Designing a minibinder against a DUF3846 domain-containing protein

The starting design is an 86-residue minibinder that rests mainly through two helices on its target, a DUF3846 domain-containing protein.

Target: MSRTGYSATVTAPSIRALVINSDGSYEVREVDQAPQSFREIVGGMTETVTTDHCTLWCNADHKELGLPFNSMASFLWWKLQPEMEGVDALYGPVIVTGLADEAGDSDPVSEALVGFYENMNAIRSEWVIEDQDPEAGQTP

Starting binder: NLLNQKKADLYAYIKYVKEFKDEESAKESIKRLFVMMVRSNGGNPFKIPSSISEELVDVVFDDKKDTVAIYYNGKLLVKLSLKKLQ

Backbone model:
């Protein structure tokens, strides 16, 4: 097989992923599967937690970087793996994808998992600070 | 603010675990989460030492008022209403 000039660069296709930030914000969006894209989102080298249903990608150096506890991503993980509740947690931004295939590419996050997470997040949004301090809810 | 964010997280988790766990298991789950929040990086908004003793954390449900309270060493730290706003 010979090269006949430049060929188009082929990268793994973009996939739908659930990105959960430590402040409780999230988005469902297309993410390039290039390692640089994942590293940019988590803020460093990635590591993974694999469940029966999905892969959760997080920052491998979160302790060294002092990244904050990601409550909502940890809740999702603990729902999927209840034995980890209170034993370990996720820190910093987290990417949720499907499982890796034979080629090492991730499947997109399932619609069912996104629906579950969005329901959990909607419950979070129901919370209302009754009689709360009027200045407390703003940025510094 | 950070405290309100953590209270919202607690609210979501509490509502969730109460639906799927018996009362004692739900209390343990909430206790473990609270301890992790207090010990976590990125700031402890609850104004108590991050080196808390887990056995001094008590979680109390009041089903009549639909509230959950978290105490540390007998002193109230957090009280959340589980009622939906009308």
């Amino acid at each position: 097989m010979s090269r006949t000039g430049y060929s188009a660069t082929v990268t793994a296709p973009s996939i739908r992923a659930l990105v959960i930030n430590s402040d409780g914000s999230y988005e469902v969006r297309e993410v390039d599967q290039a390692p640089q894209s994942f590293r940019e989102i988590v803020g460093g080298m990635t590591e993974t937690v694999t469940t029966d249903h999905c892969t959760l990608w997080c920052n491998a150096d979160h302790k060294e970087l002092g990244l904050p506890f990601n409550s909502m991503a940890s809740f999702l993980w603990w729902k999927l793996q209840p034995e980890m509740e209170g034993v370990d947690a996720l820190y910093g931004p987290v990417i949720v994808t499907g499982l890796a295939d034979e080629a090492g590419d991730s499947d997109p996050v399932s619609e069912a998992l996104v629906g579950f997470y969005e329901n959990m997040n909607a419950i979070r949004s129901e919370w209302v600070i009754e009689d709360q301090d009027p200045e407390a809810g703003q940025t510094p | 603010n950070l405290l309100n964010q953590k209270k919202a997280d607690l609210y979501a988790y509490i509502k969730y675990v109460k639906e799927f766990k018996d009362e004692e298991s739900a209390k343990e789950s909430i206790k473990r989460l609270f301890v992790m929040m207090v010990r976590s990086n990125g700031g402890n908004p609850f104004k108590i030492p991050s080196s808390i003793s887990e056995e001094l954390v008590d979680v109390v449900f009041d089903d009549k008022k639909d509230t959950v309270a978290i105490y540390y060493n007998g002193k109230l730290l957090v009280k959340l209403s589980l009622k939906k706003l009308q």

The binder's first helix lies against target Phe75, Ile123, Arg124 and Trp127, while its second covers target Phe69 and Trp78. All structures and effects here come from computation, not experiment.

Each variant is made from, and compared with, the template, meaning the best design so far. Mutated residues belong to the binder, and the partners they touch belong to the target.

1. Problem: Tyr11, in the first helix, touches Ile123 and Trp127 and hydrogen-bonds to Glu126. Does the Tyr11Val variant still hold the target as well? Solution: No, it is predicted to hold less well. Valine touches Trp127 and Ile129 in a shifted pose, probably missing tyrosine's reach and hydroxyl.

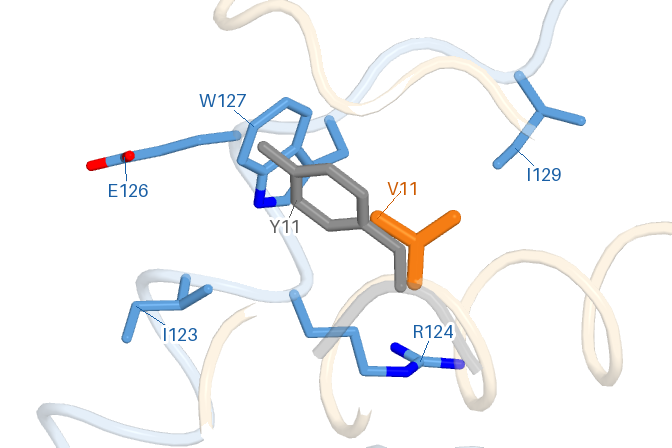
Tyr11Val near target Ile123, Glu126 and Trp127, with the old side chain gray, the new one orange and target residues blue. Throughout, dashed lines are the polar contacts of just the one model drawn; the text goes by what most predictions agree on, which may be fewer bonds.

2. Problem: Gly42, in a loop, grazes Gly66 and Pro68. Does the binder bind better with Gly42Ile? Solution: No, predicted binding is worse. Isoleucine only brushes Gly66, and packing on target Phe75 and Phe116 thins elsewhere. The loop may need glycine's flexibility.

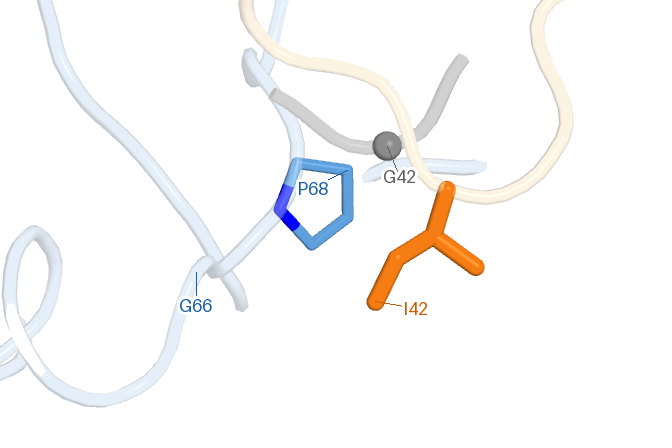
Gly42Ile beside target Gly66 and Pro68.

3. Problem: Is Gly42Leu, at the same lightly touching position, harmful or helpful to the complex? Solution: Harmful, as modelled. Leucine rests on Pro68, but the binder shifts and its Tyr11 loses the hydrogen bond to Glu126. Again, this loop seems to accommodate bulk poorly.

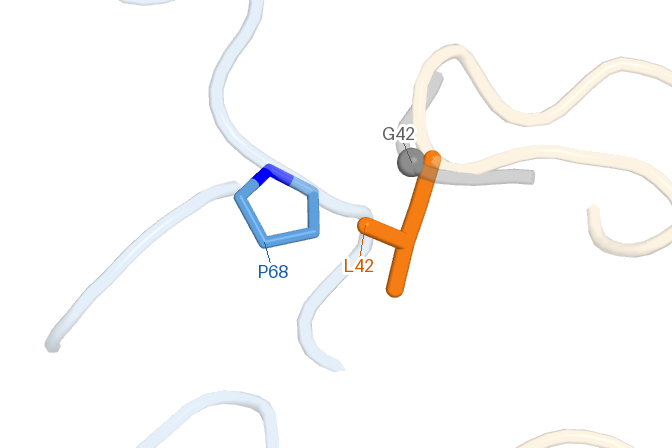
Gly42Leu beside target Pro68.

4. Problem: Gln5, in the first helix, has a backbone hydrogen bond to Arg124; binder Val17, Ile48 and Ser50 lack lasting contacts. Do Gln5Leu, Val17Ile, Ile48Ser and Ser50Gly together make a better or worse binder? Solution: A worse binder, by prediction. None of the new residues engages the target steadily, and the pose moves. No single mutation can be blamed.

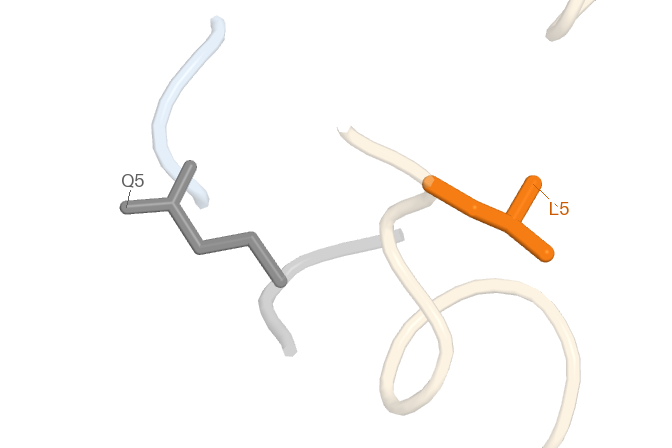
Gln5Leu, with the old binder laid onto the new pose and no target residue near enough to draw.

5. Problem: Tyr13, in the first helix, lies against Phe75 and Trp78 and hydrogen-bonds to Glu85. With Tyr13Arg, would the complex be more or less stable? Solution: Less stable, as computed. Arginine keeps Phe75 and forms a salt bridge with Glu85, but loses Trp78 as the binder shifts. A charge pair apparently cannot replace the aromatic packing.

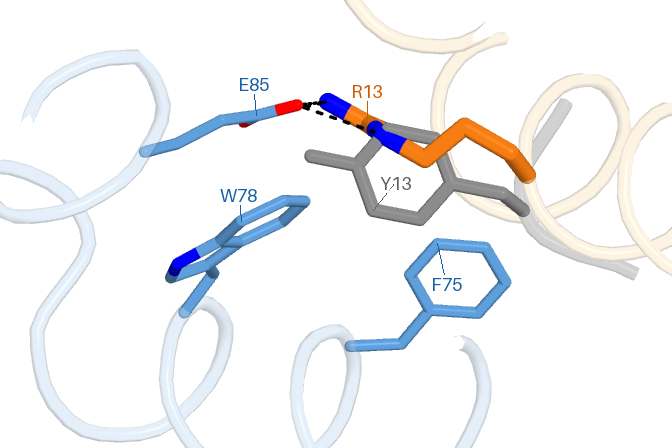
Tyr13Arg among target Phe75, Trp78 and Glu85.

6. Problem: Ala8 touches Arg124 and Trp127, Asp9 bonds with Ser71 and Arg124, Leu80 meets Trp127, and Leu85 meets Val128. Does a variant with Ala8Leu, Asp9Leu, Leu80Arg and Leu85Phe hold on as well? Solution: No, its predicted hold is far weaker. It cannot be placed reliably, so new contacts are unknown. Removing aspartate's salt bridge may contribute, but that change is not isolated.

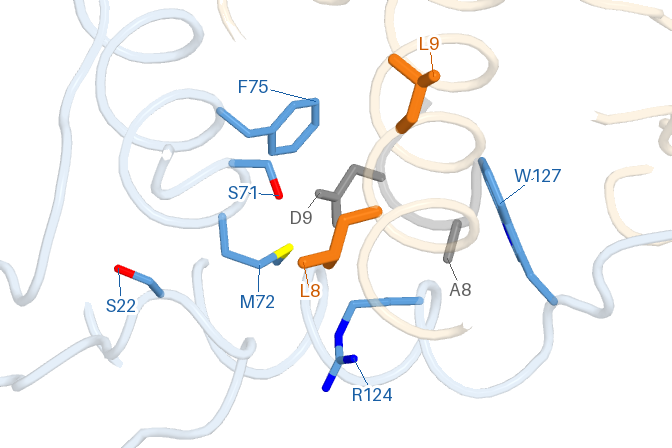
Asp9Leu and Ala8Leu near target Ser71, Phe75, Arg124 and Trp127.

7. Problem: Lys6, in the first helix, skims Phe69 and Ser71. Does the binder bind better with Lys6Ala? Solution: No, predicted binding is about the same, and the template stays. Alanine makes no lasting contact, suggesting that the lysine contributes little.

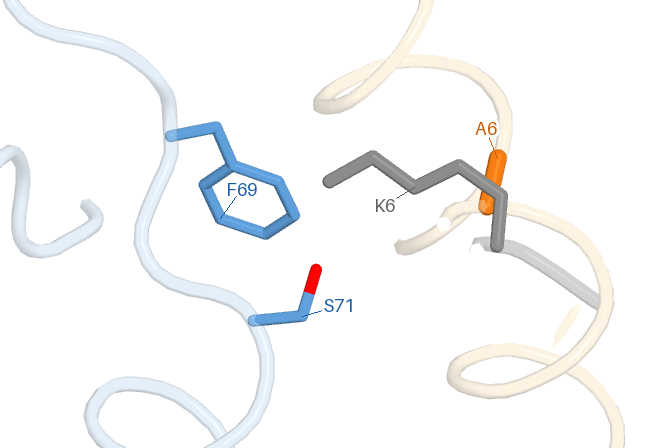
Lys6Ala near target Phe69 and Ser71.

8. Problem: Met36, in the second helix, contacts Trp78, Gly86, Asp88 and Ala89. Is Met36His harmful or helpful? Solution: Very helpful in the prediction, and this variant becomes the template. Histidine lies against Phe69 and hydrogen-bonds to Tyr91, while a shift brings binder Tyr16 onto Asn119 and Met120. A polar ring plausibly suits this site by combining packing with hydrogen bonding.

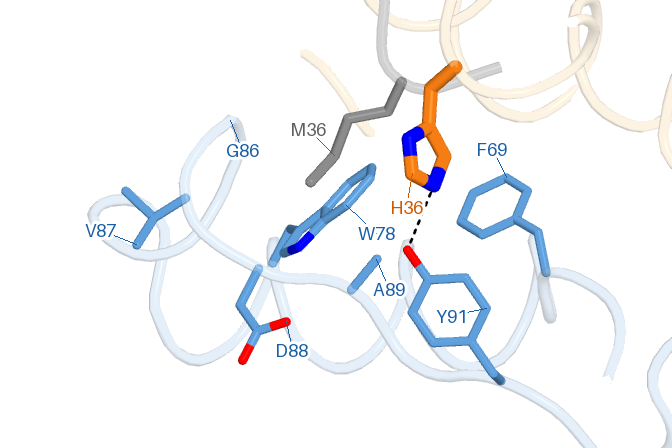
Met36His among target Phe69, Trp78, Ala89 and Tyr91.

9. Problem: Gln5 now only brushes Asp23 and Arg124. Does Gln5Pro make a better or worse binder? Solution: A far worse binder, by prediction, with no dependable placement on the target. Proline lacks a backbone amide hydrogen and may disturb the first helix.

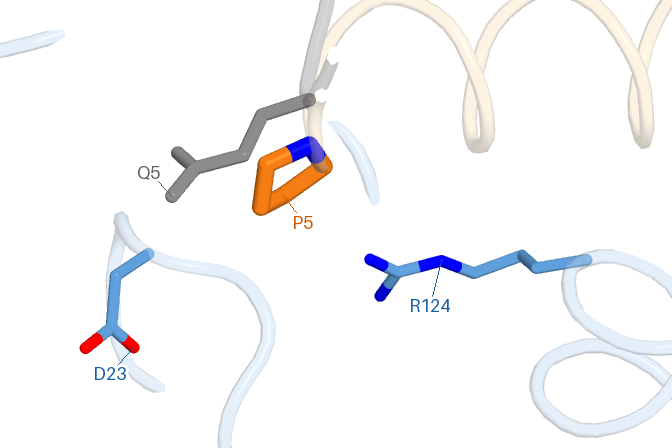
Gln5Pro near target Asp23 and Arg124.

10. Problem: Met37, in the second helix, rests on Phe69. With Met37Phe, would the complex be more or less stable? Solution: Far less stable, as modelled. Phenylalanine touches Phe69 and Ser71, but the binder moves, and its Val17 leaves Phe75. The rigid ring may fit poorly where methionine can bend.

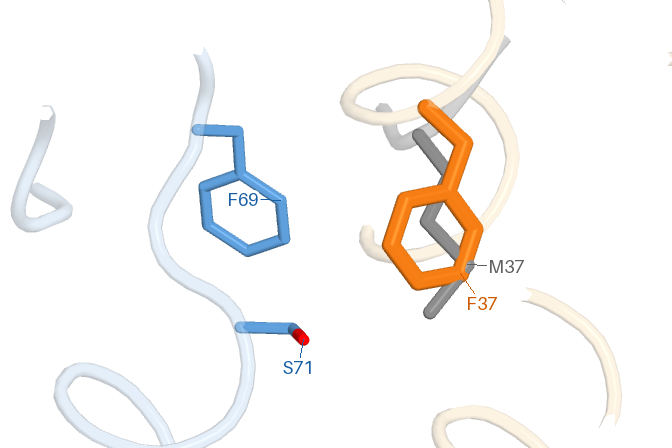
Met37Phe beside target Phe69 and Ser71.

11. Problem: Ser81, in the third strand, grazes Trp127. Does the Ser81Asp variant hold on as well? Solution: Yes, it is predicted to hold even better, and it becomes the template. Aspartate also just grazes Trp127, so its own contacts do not explain the gain. Packing rearranges elsewhere, with binder Tyr13 regaining Trp78.

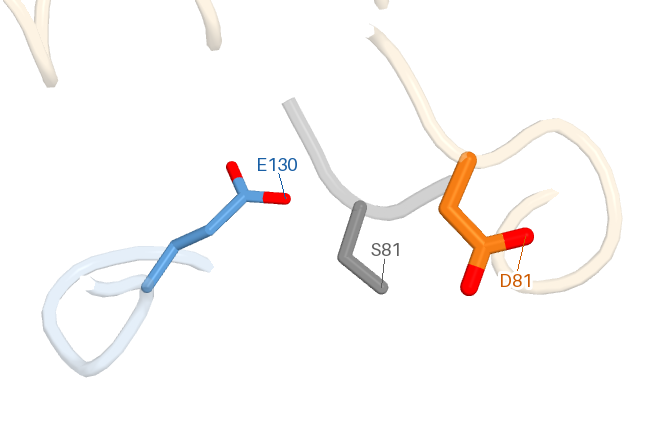
Ser81Asp near target Glu130.

12. Problem: Lys15, in the first helix, leans on Ile123. Does the binder bind better with Lys15Phe? Solution: No, computed binding is far worse. Phenylalanine keeps Ile123, but binder Ala8 loses it and binder His36 loses its packing against Tyr91. The local contact offers no clear explanation.

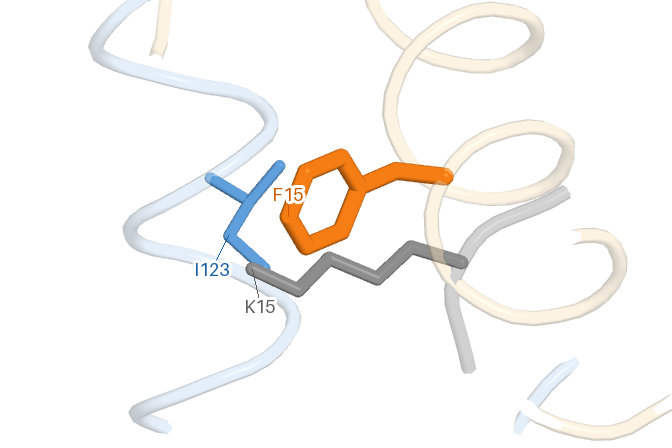
Lys15Phe beside target Ile123.

13. Problem: Ala12, in the first helix, touches Phe75, and Ser25, in the second, has no steady partner. In loops, Ser40 skims Phe69 and Lys84 meets Trp127. Are Ala12Leu, Ser25Glu, Ser40Gly and Lys84Leu together harmful or helpful? Solution: Helpful, as predicted, and all four enter the template. Leu12 nestles among Met72, Phe75, Met120, Ile123, Arg124 and Trp127. Leu84 touches Glu130 and makes a backbone hydrogen bond to Trp127, Gly40 brushes the target loop around Leu67, and Glu25 stays free. Filling a hydrophobic pocket from position 12 is a plausible reason, though credit belongs to the set.

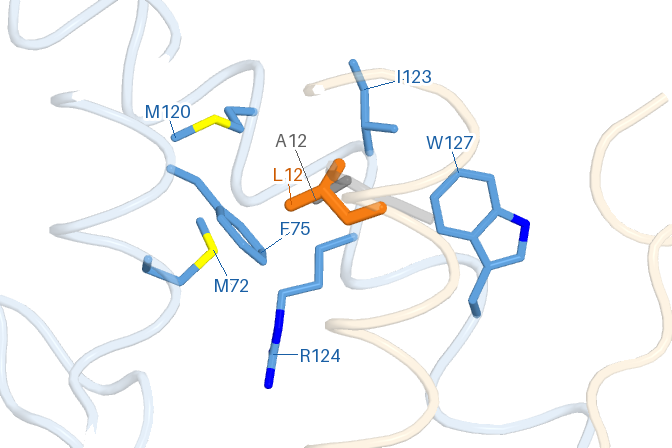
Ala12Leu among target Met72, Phe75, Met120, Ile123, Arg124 and Trp127.

14. Problem: Tyr16, in the first helix, contacts Lys79, Met120 and Ile123, with a backbone hydrogen bond to Lys79. Does Tyr16Arg make a better or worse binder? Solution: A far worse binder, as computed. Arginine gives up these contacts and merely grazes Trp78. Its positive charge probably suits neither the hydrophobic patch nor target Lys79.

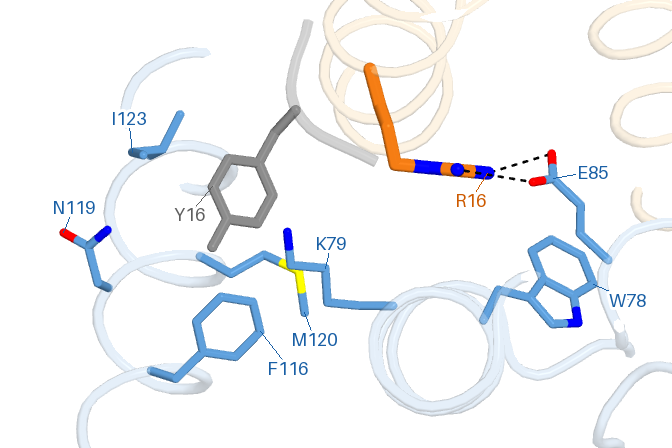
Tyr16Arg near target Trp78, Lys79, Met120 and Ile123.

15. Problem: Lys83, in a loop, has no lasting target contact. With Lys83Ser, would the complex be more or less stable? Solution: About equally stable in the model, so the template keeps lysine. Serine also finds no partner, which likely explains the tolerance.

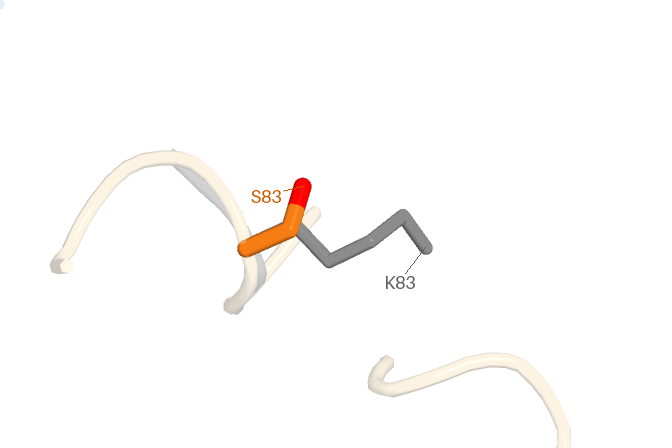
Lys83Ser, with no target residue close enough to draw.

16. Problem: Leu12 occupies the pocket that includes Met72, Phe75 and Met120. Does the Leu12Phe variant hold on as well? Solution: Yes, about as well by prediction, and leucine stays. Phenylalanine keeps every partner except Met72, suggesting that the pocket accepts either large hydrophobic side chain.

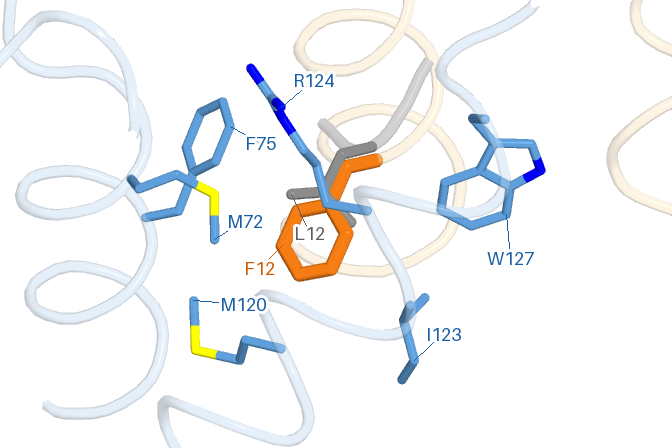
Leu12Phe among target Met72, Phe75, Met120, Ile123, Arg124 and Trp127.

17. Problem: Asp9 bonds with Ser71 and Arg124, Tyr11 touches Trp127, His36 hydrogen-bonds to Tyr91, and Met37 meets Phe69. Does the binder bind better with Asp9Glu, Tyr11Ser, His36Phe and Met37Trp? Solution: No, predicted binding is far worse. In a shifted pose, Glu9 keeps Ser71 but loses the Arg124 salt bridge, and Ser11 hardly reaches Trp127. Phe36 gains Trp78 but lacks the Tyr91 bond, while Trp37 hydrogen-bonds to Ser71. Any of these changes could contribute.

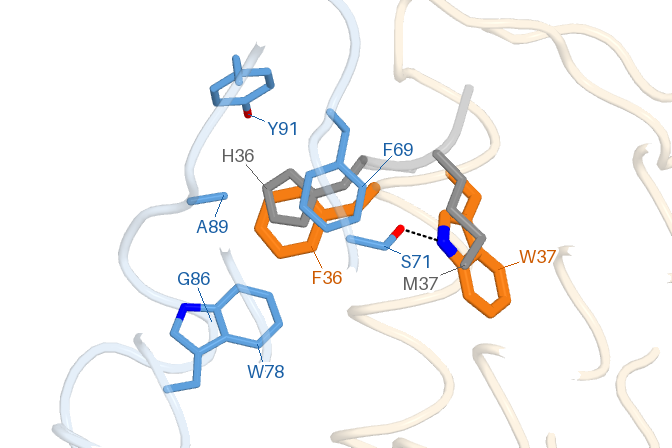
His36Phe and Met37Trp near target Phe69, Ser71, Trp78 and Tyr91.

18. Problem: Ala8, in the first helix, sits against Arg124, Trp127 and Val128. Is Ala8Tyr harmful or helpful? Solution: Harmful, as modelled. Tyrosine hydrogen-bonds to the Trp127 backbone but leaves Arg124, and binder Gln5 loses its bonds to that arginine. The site probably favors a small residue.

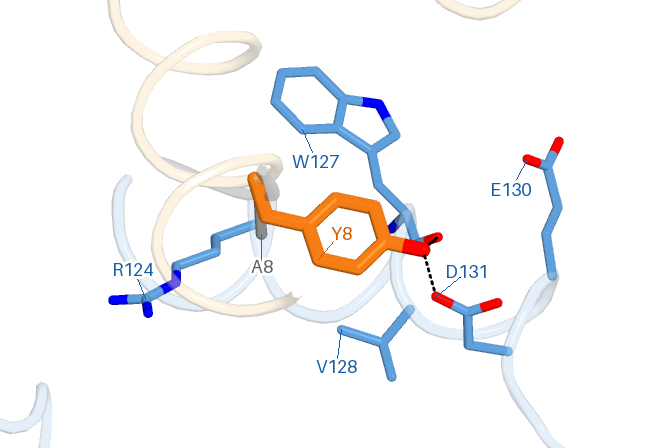
Ala8Tyr near target Arg124, Trp127 and Val128.

19. Problem: Ala69, in the binder's second strand, has no steady target partner. Does Ala69Ser make a better or worse binder? Solution: Neither; predicted binding stays comparable, and the template is unchanged. Serine makes no lasting contact either, presumably lying outside the interface.

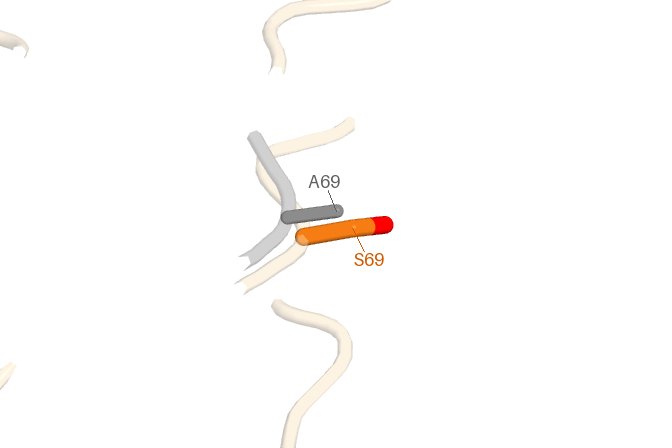
Ala69Ser, with no target residue close enough to draw.

The best design carries Met36His, Ser81Asp, Ala12Leu, Ser25Glu, Ser40Gly and Lys84Leu, and is predicted to bind far better than the start.

Final binder: NLLNQKKADLYLYIKYVKEFKDEEEAKESIKRLFVHMVRGNGGNPFKIPSSISEELVDVVFDDKKDTVAIYYNGKLLVKLDLKLLQ

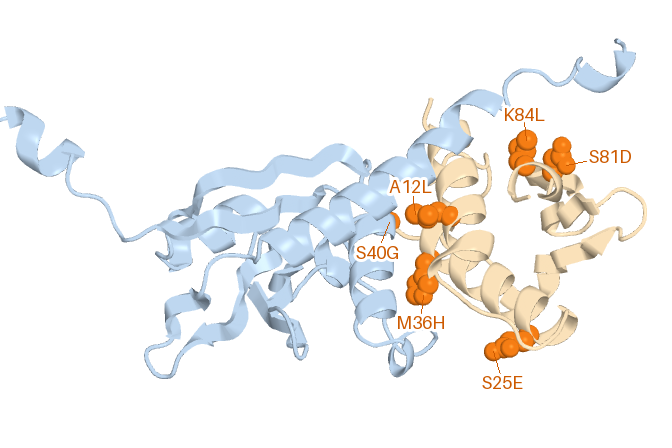
The final complex, with the target pale blue, the binder pale orange and side chains that differ from the start as orange spheres.

Against this target, the predictions favor a first helix with leucine or phenylalanine at position 12, in the pocket around target Phe75 and Met120, and tyrosines at 11, 13 and 16. The favored helix also keeps a small Ala8 and an Asp9 paired with target Ser71 and Arg124, although that aspartate is never changed alone. In the second helix, they favor His36, bonded to target Tyr91, and flexible Met37 against target Phe69. Aspartate is preferred to serine at binder position 81, for unclear reasons.

In the binder, the predictions argue against proline at 5, arginine at 13 or 16, aromatic rings at 8, 15 or 37, and bulky replacements for Gly42.